The surface in question, on a NUDIX hydrolase from Rhodospirillales, is formed by helices and the strands and loops beside them. It presents alanine, leucine and phenylalanine side chains among acidic and basic ones. Its prospective partner is a helical minibinder of 77 residues. All structures and changes in binding described here come from computational prediction, and none from laboratory measurement.

Target sequence: MLRPRPVEQSCVVPYRMTETGMEFALITSRNTGRWIVPKGTVEPNMTPAASAAKEALEEAGLLGETGTEPLGEYFYSKFGRVYRVEIYPLLVTRELDDWDEKRFRKREWVGAADALFRITETLVQDAIRLLAETDGHIASPPR

Starting binder: ETDREFAERAVRLMDEALRLGLARTPASREFFRRFRRQFREALRSGVTGRRGRRIRRIYSAQLRVLEREVRRAEAAQ

A model of the two together, with the target as the first chain:
Amino acid sequence: MLRPRPVEQSCVVPYRMTETGMEFALITSRNTGRWIVPKGTVEPNMTPAASAAKEALEEAGLLGETGTEPLGEYFYSKFGRVYRVEIYPLLVTRELDDWDEKRFRKREWVGAADALFRITETLVQDAIRLLAETDGHIASPPR
Amino acid sequence: ETDREFAERAVRLMDEALRLGLARTPASREFFRRFRRQFREALRSGVTGRRGRRIRRIYSAQLRVLEREVRRAEAAQ
Repeated sequence: MLRPRPVEQSCVVPYRMTETGMEFALITSRNTGRWIVPKGTVEPNMTPAASAAKEALEEAGLLGETGTEPLGEYFYSKFGRVYRVEIYPLLVTRELDDWDEKRFRKREWVGAADALFRITETLVQDAIRLLAETDGHIASPPR
Repeated sequence: ETDREFAERAVRLMDEALRLGLARTPASREFFRRFRRQFREALRSGVTGRRGRRIRRIYSAQLRVLEREVRRAEAAQ
């Protein structure tokens, strides 16, 4: 028999270019305070990229240009369910001072080395490295 | 590597990361200092048994990443 389908999730790696290099926006999880990227379940009527952009707005107060191609994907299990997470780049163009989940989450901009230290999901780390190594060009849509 | 040696290495790597400027913002520096303080406190209170194994399990991979970034930063000086 076929196995149950995974719960579909998506996340973004929010980044920006600064004079001193690329920076990544990280947030804390609500439950454990771990440093993570914005992530949520893919809404039935949304693309994974659009759904992840919505999570970035709600969880992190970040708006920008979400790539249409994932940088990667990973799977995890929790409470007997399997989750599939697609990873998308988000080039941040606006950072809100007030957002839906501000009182529950911290948001920090950090360089690549710090982001790689805090993020524990290896496929998210790979996406961070890829963005940093290509100065975001892997994520840039055609003009 | 013992649990004590692990915690000592974590403190050294945090010191090196701070010295090398890997924590570029005040908030990031405070995060690294707070993390270092946690390991220093663990060393004082004893990093043994179930608690010591849990700390090592949780943070082993992160410290390998940090060590690589520290080495990369040293090579670029």

Each step mutates the template, meaning the best design so far, and is judged against it. The starting binder has no reliably predicted position on the target.

Step 1 makes the binder mutations S28->Y/F32->Y/L66->I/E69->D, and the modelled interaction gets weaker. Helix 2 gains two phenol side chains, while helix 3 receives a beta-branched residue and a shorter acid. Neither design is docked with confidence, so contacts cannot explain the loss.

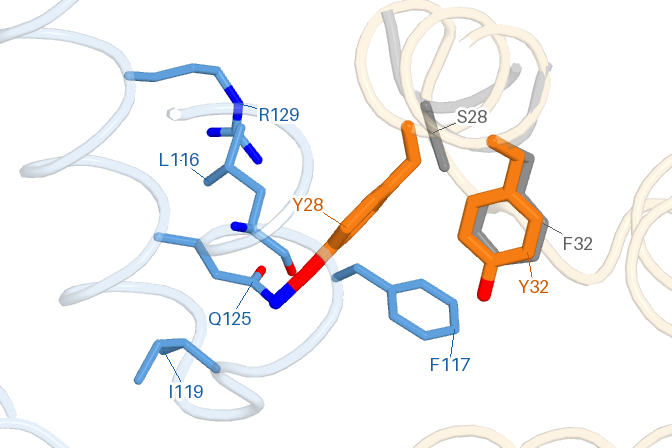
S28->Y/F32->Y with target L116, F117, I119, Q125 and R129, the old binder overlaid on the new pose; old side chains are gray, new ones orange and target residues blue. These views use one predicted model apiece and draw its polar contacts as dashes; the description keeps to bonds found in a majority of the models.

Step 2 takes F32->Y alone, and the variant is predicted to bind more weakly. The mutation adds only a hydroxyl to a ring on helix 2, and the binder's placement stays uncertain.

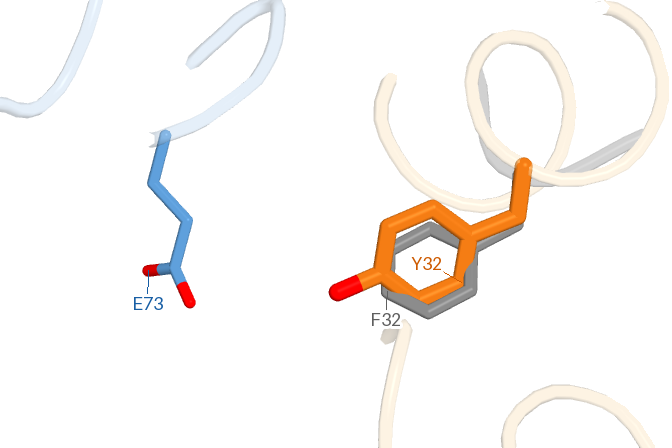
F32->Y with target E73, the old binder overlaid on the new pose.

With F31->W in step 3, the modelled interface deteriorates. The neighbouring position on helix 2 now carries a larger aromatic ring, but no dependable binding geometry emerges.

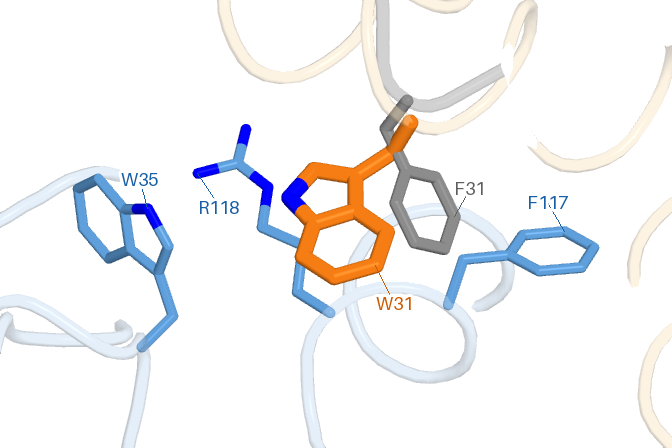
F31->W with target W35, F117 and R118, the old binder overlaid on the new pose.

Step 4 introduces S28->H, and the modelled interaction weakens. Histidine can form hydrogen bonds as serine does, though it needs much more room on helix 2. Its partners on the target, if any, remain unresolved.

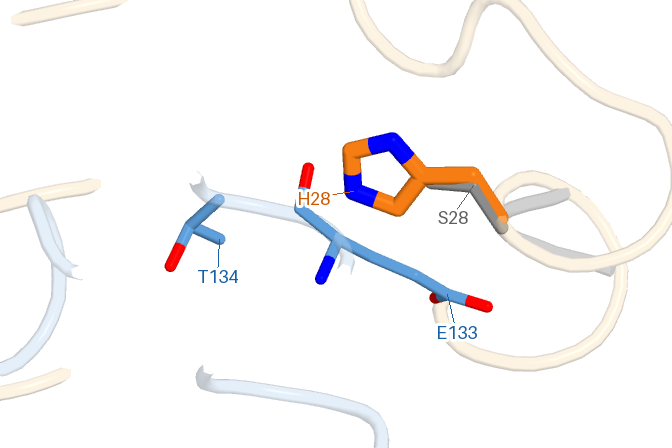
S28->H with target E133 and T134, the old binder overlaid on the new pose.

In step 5, E69->R gives a design predicted to bind more weakly. This reverses a charge on helix 3 without settling where the binder sits.

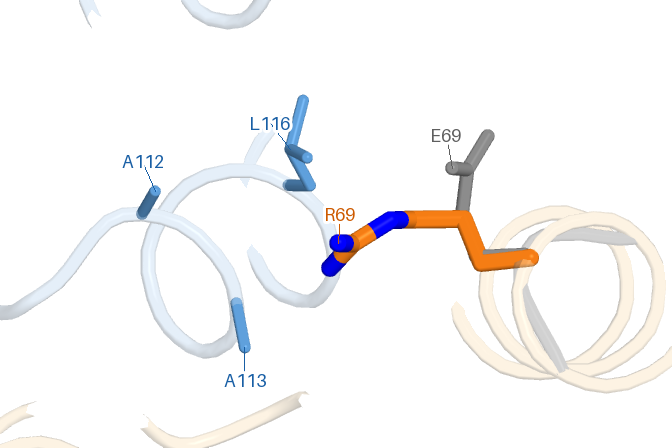
E69->R with target A112, A113 and L116, the old binder overlaid on the new pose.

Step 6 tries E69->A, and the modelled interface deteriorates. Removing the charge, like reversing it, is unfavourable, which hints that glutamate is useful here. Without a trustworthy complex, that inference is tentative.

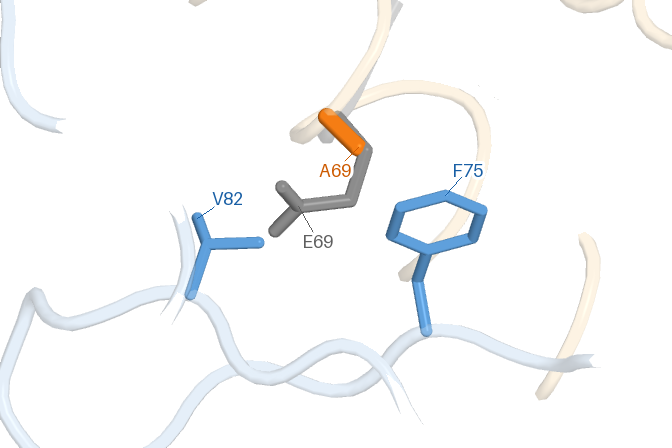
E69->A with target F75 and V82, the old binder overlaid on the new pose.

Step 7 combines L22->W/A27->V/F31->Y/R68->G, and predicted binding is weaker. Bulk is added to a binder loop and to helix 2, and helix 3 receives glycine, generally a poor helix former. The docking remains ambiguous, no mutation can be singled out, and the starting binder is still the template.

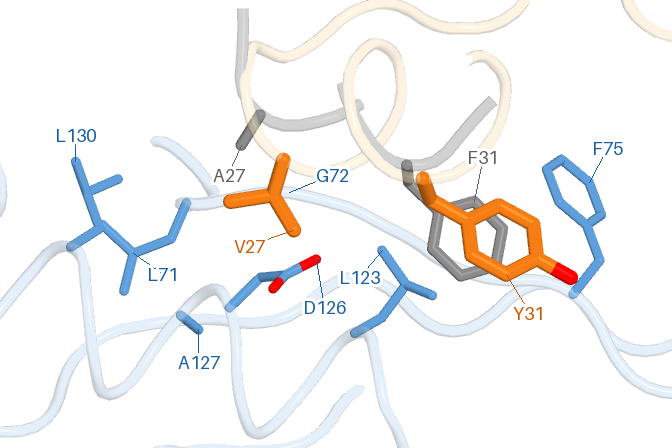
F31->Y/A27->V with target L71, G72, F75, L123, D126, A127 and L130, the old binder overlaid on the new pose.

Step 8 makes F31->N, and the modelled interaction gets much stronger. The binder now has a well-defined position, in which its N31, on helix 2, hydrogen bonds to the backbone of target F117. A short amide can pair with an exposed peptide group as a phenyl ring cannot, and this plausibly helps fix the helix in place. The N31 design becomes the template.

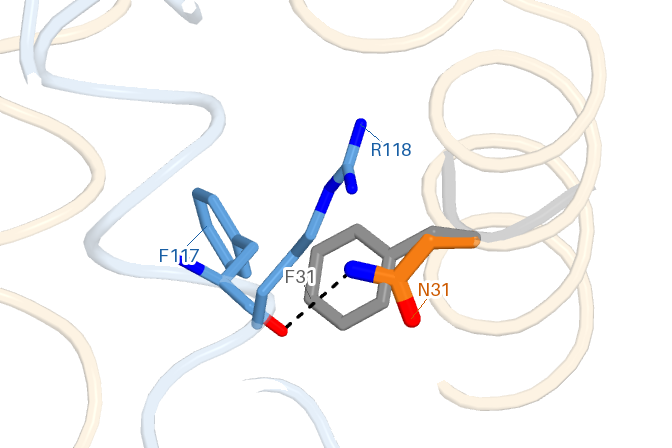
F31->N with target F117 and R118, the old binder overlaid on the new pose.

After R68->Y in step 9, the modelled interface deteriorates. The arginine on helix 3 only grazes target A132 and E133, and the tyrosine makes similarly faint contact with target D135. Binder E69 also loses its packing against target A113. A positive charge probably suits this acidic stretch better than a neutral ring, even without close pairing.

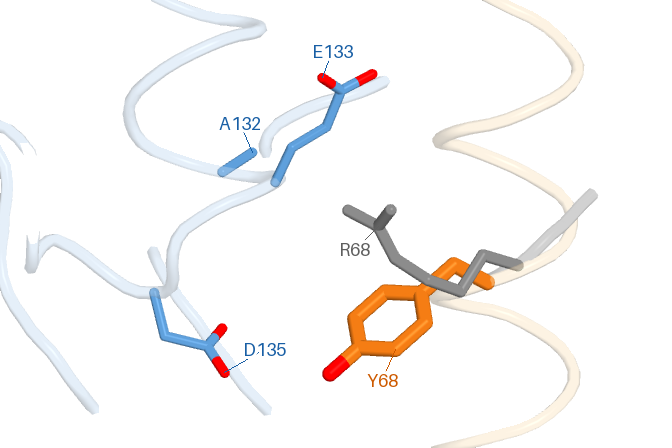
R68->Y with target A132, E133 and D135.

Step 10 introduces S28->F, and the design is predicted to bind far more weakly. In the template, binder S28 hydrogen bonds to target D114 and R118; with phenylalanine, the binder can no longer be placed reliably. The likely cause is a bulky nonpolar ring where a small hydroxyl served charged partners, which also fits the earlier results with histidine and tyrosine.

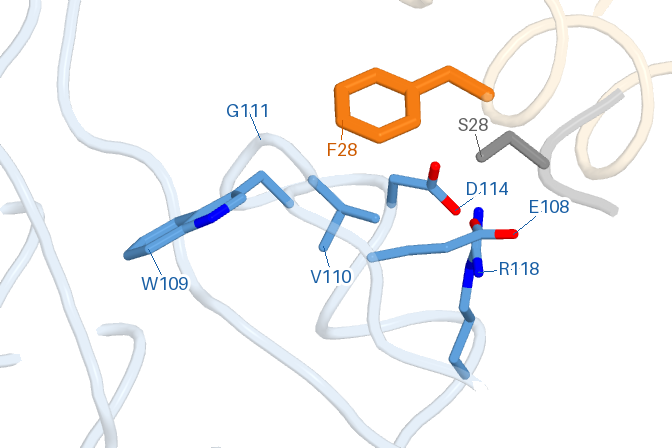
S28->F with target E108, W109, V110, G111, D114 and R118.

In step 11, N31->D/F35->P/L66->F/R68->K makes the modelled interaction much weaker. Beforehand, binder N31 bonds to the backbone of target F117 and binder F35 rests against that same residue. On helix 3, L66 meets target A113 and R68 brushes target A132 and E133. Afterwards, no clear binding mode survives. Aspartate lacks the amide's hydrogen bond donor, proline disrupts helices, and phenylalanine may crowd the alanine, but their separate effects are unknown.

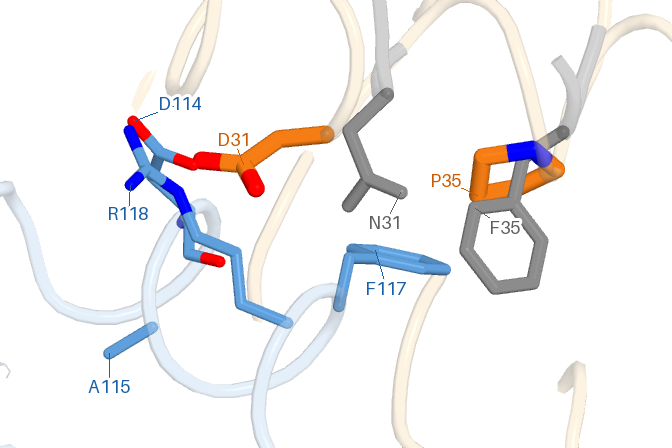
N31->D/F35->P with target D114, A115, F117 and R118, the variant overlaid on the template's pose.

Step 12 tests M14->Y, and the modelled interface deteriorates sharply. Binder M14 reaches from helix 1 to lie against target F117, whereas the tyrosine variant has no secure placement. A flexible methionine can mould itself to an aromatic ring, and a rigid, hydroxyl-tipped replacement presumably fits that space poorly.

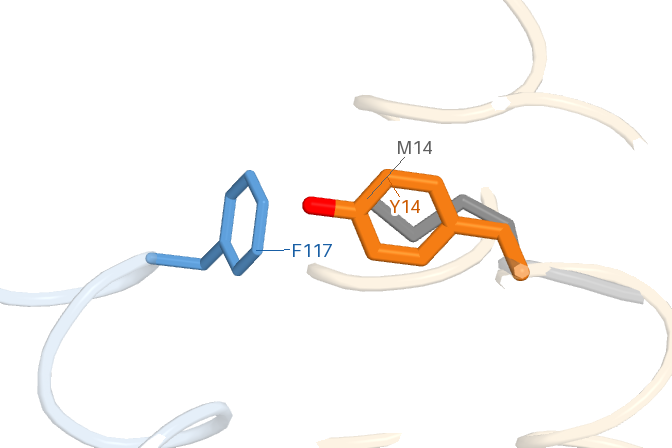
M14->Y with target F117, the variant overlaid on the template's pose.

With N31->Q in step 13, predicted binding becomes far weaker. Glutamine keeps the hydrogen bond to the backbone of target F117 and adds packing against that residue. Binder R24 also gains a hydrogen bond to target T20, while binder R68 bonds to the backbone of target A132 and leans on target E133. These contacts do not explain the outcome. The position appears sensitive to a single extra methylene, and a richer set of contacts need not mean a better design.

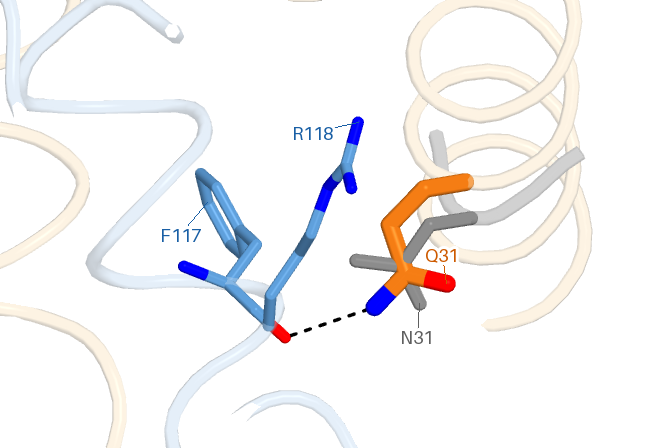
N31->Q with target F117 and R118.

Step 14 makes A27->S, and the binder is predicted to bind more tightly. The alanine on helix 2 only skims target W35, E108 and R118, whereas serine hydrogen bonds to E108 and R118. It takes these partners over from binder T25, which loses its bonds to both and its packing against E108. Elsewhere, binder N31 gains a hydrogen bond to target D114, and binder R68 gains one to the backbone of target A132, along with a salt bridge to target D135. The new hydroxyl may therefore help by seating the whole binder better. S27 joins N31 in the template.

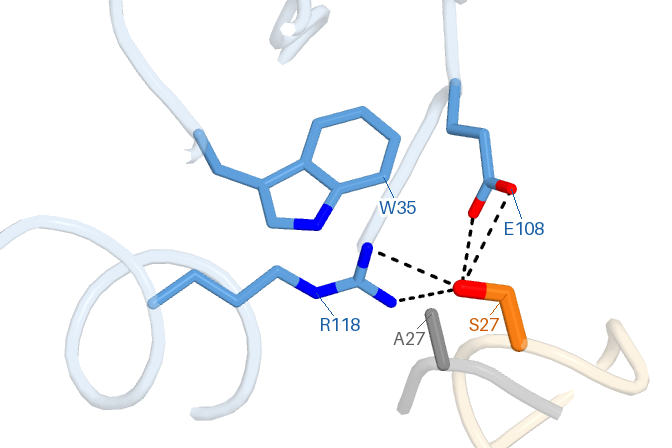
A27->S with target W35, E108 and R118.

In step 15, Q38->E leaves the modelled interaction essentially unchanged. Neither side chain at this helix 2 position keeps up contact with the target, which probably explains why the added charge matters so little. The template retains Q38.

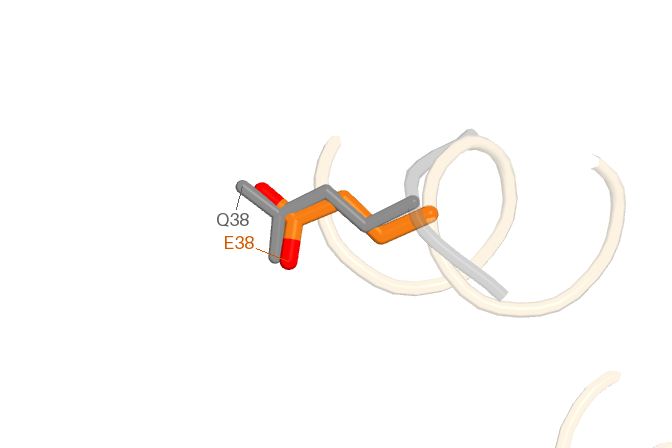
Q38->E, with no target residue near enough to be drawn.

Step 16 combines R24->K/Q62->A/L63->I/V65->I, and the modelled interface improves. In the binder loop, lysine preserves the arginine's hydrogen bond to target T20 and salt bridge with target E23, and adds packing against T20. On helix 3, A62 lies against target L116 and F117 as the glutamine did, and I63, like the leucine, scarcely reaches F117. Binder I65 keeps the valine's contacts with target A112, A113 and L116 and extends to E133. A closer nonpolar fit is a reasonable explanation, although no single mutation can take the credit. All four are kept.

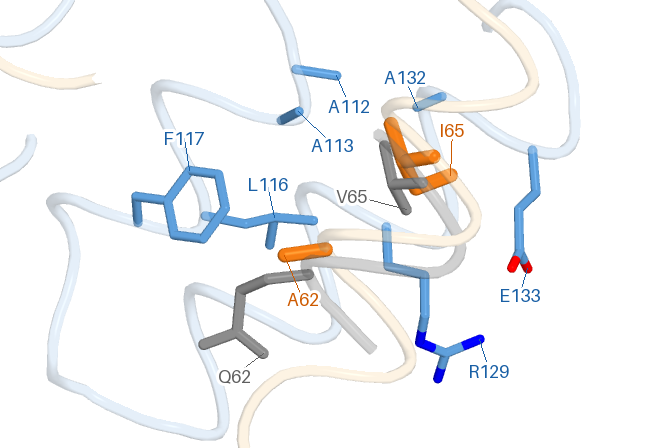
V65->I/Q62->A with target A112, A113, L116, F117, R129, A132 and E133.

The best design overall thus carries R24->K/A27->S/F31->N/Q62->A/L63->I/V65->I. It is predicted to bind far more tightly than the starting binder, through a confidently modelled interface.

Final binder: ETDREFAERAVRLMDEALRLGLAKTPSSRENFRRFRRQFREALRSGVTGRRGRRIRRIYSAAIRILEREVRRAEAAQ

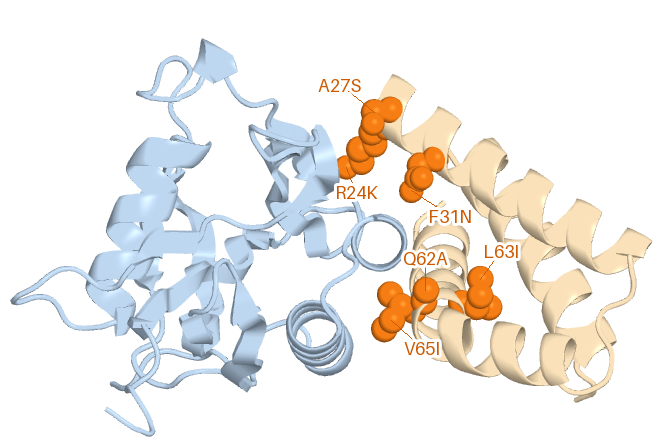
The whole final complex, with the target pale blue, the binder pale orange and the side chains that differ from the start as orange spheres.

The predictions favour a binder that covers the target's nonpolar patch with closely fitted side chains. Binder M14, F35, Y59 and A62 gather around target F117 from all three helices, while binder A62, I65 and L66 between them cover target A112, A113 and L116. Flexible methionine is preferred to tyrosine at position 14; the support for alanine at 62 and isoleucine at 65 comes only from a combined change.

Beside this patch, the predictions favour short, neutral hydrogen bonding groups on helix 2. Binder S27 pairs with target E108 and R118, and binder S28 with target D114 and R118. Binder N31, the source of the large predicted gain, first bonds to the backbone of target F117 but in the final model pairs with target D114, against which binder F32 also rests.

Around the edge, the favoured design largely answers acidic groups with basic ones: binder K24 pairs with target E23, binder R64 with target E133 despite the like charge of target R129 nearby, and binder R68 and R72 with target D135. Binder E69 is worth keeping as glutamate, which hydrogen bonds to the backbone of target A112 and A113. The predictions argue against rings at binder positions 28 and 31, glutamine at 31, and tyrosine at 14, 32 or 68, with position 31 rejecting even a close chemical relative of its asparagine.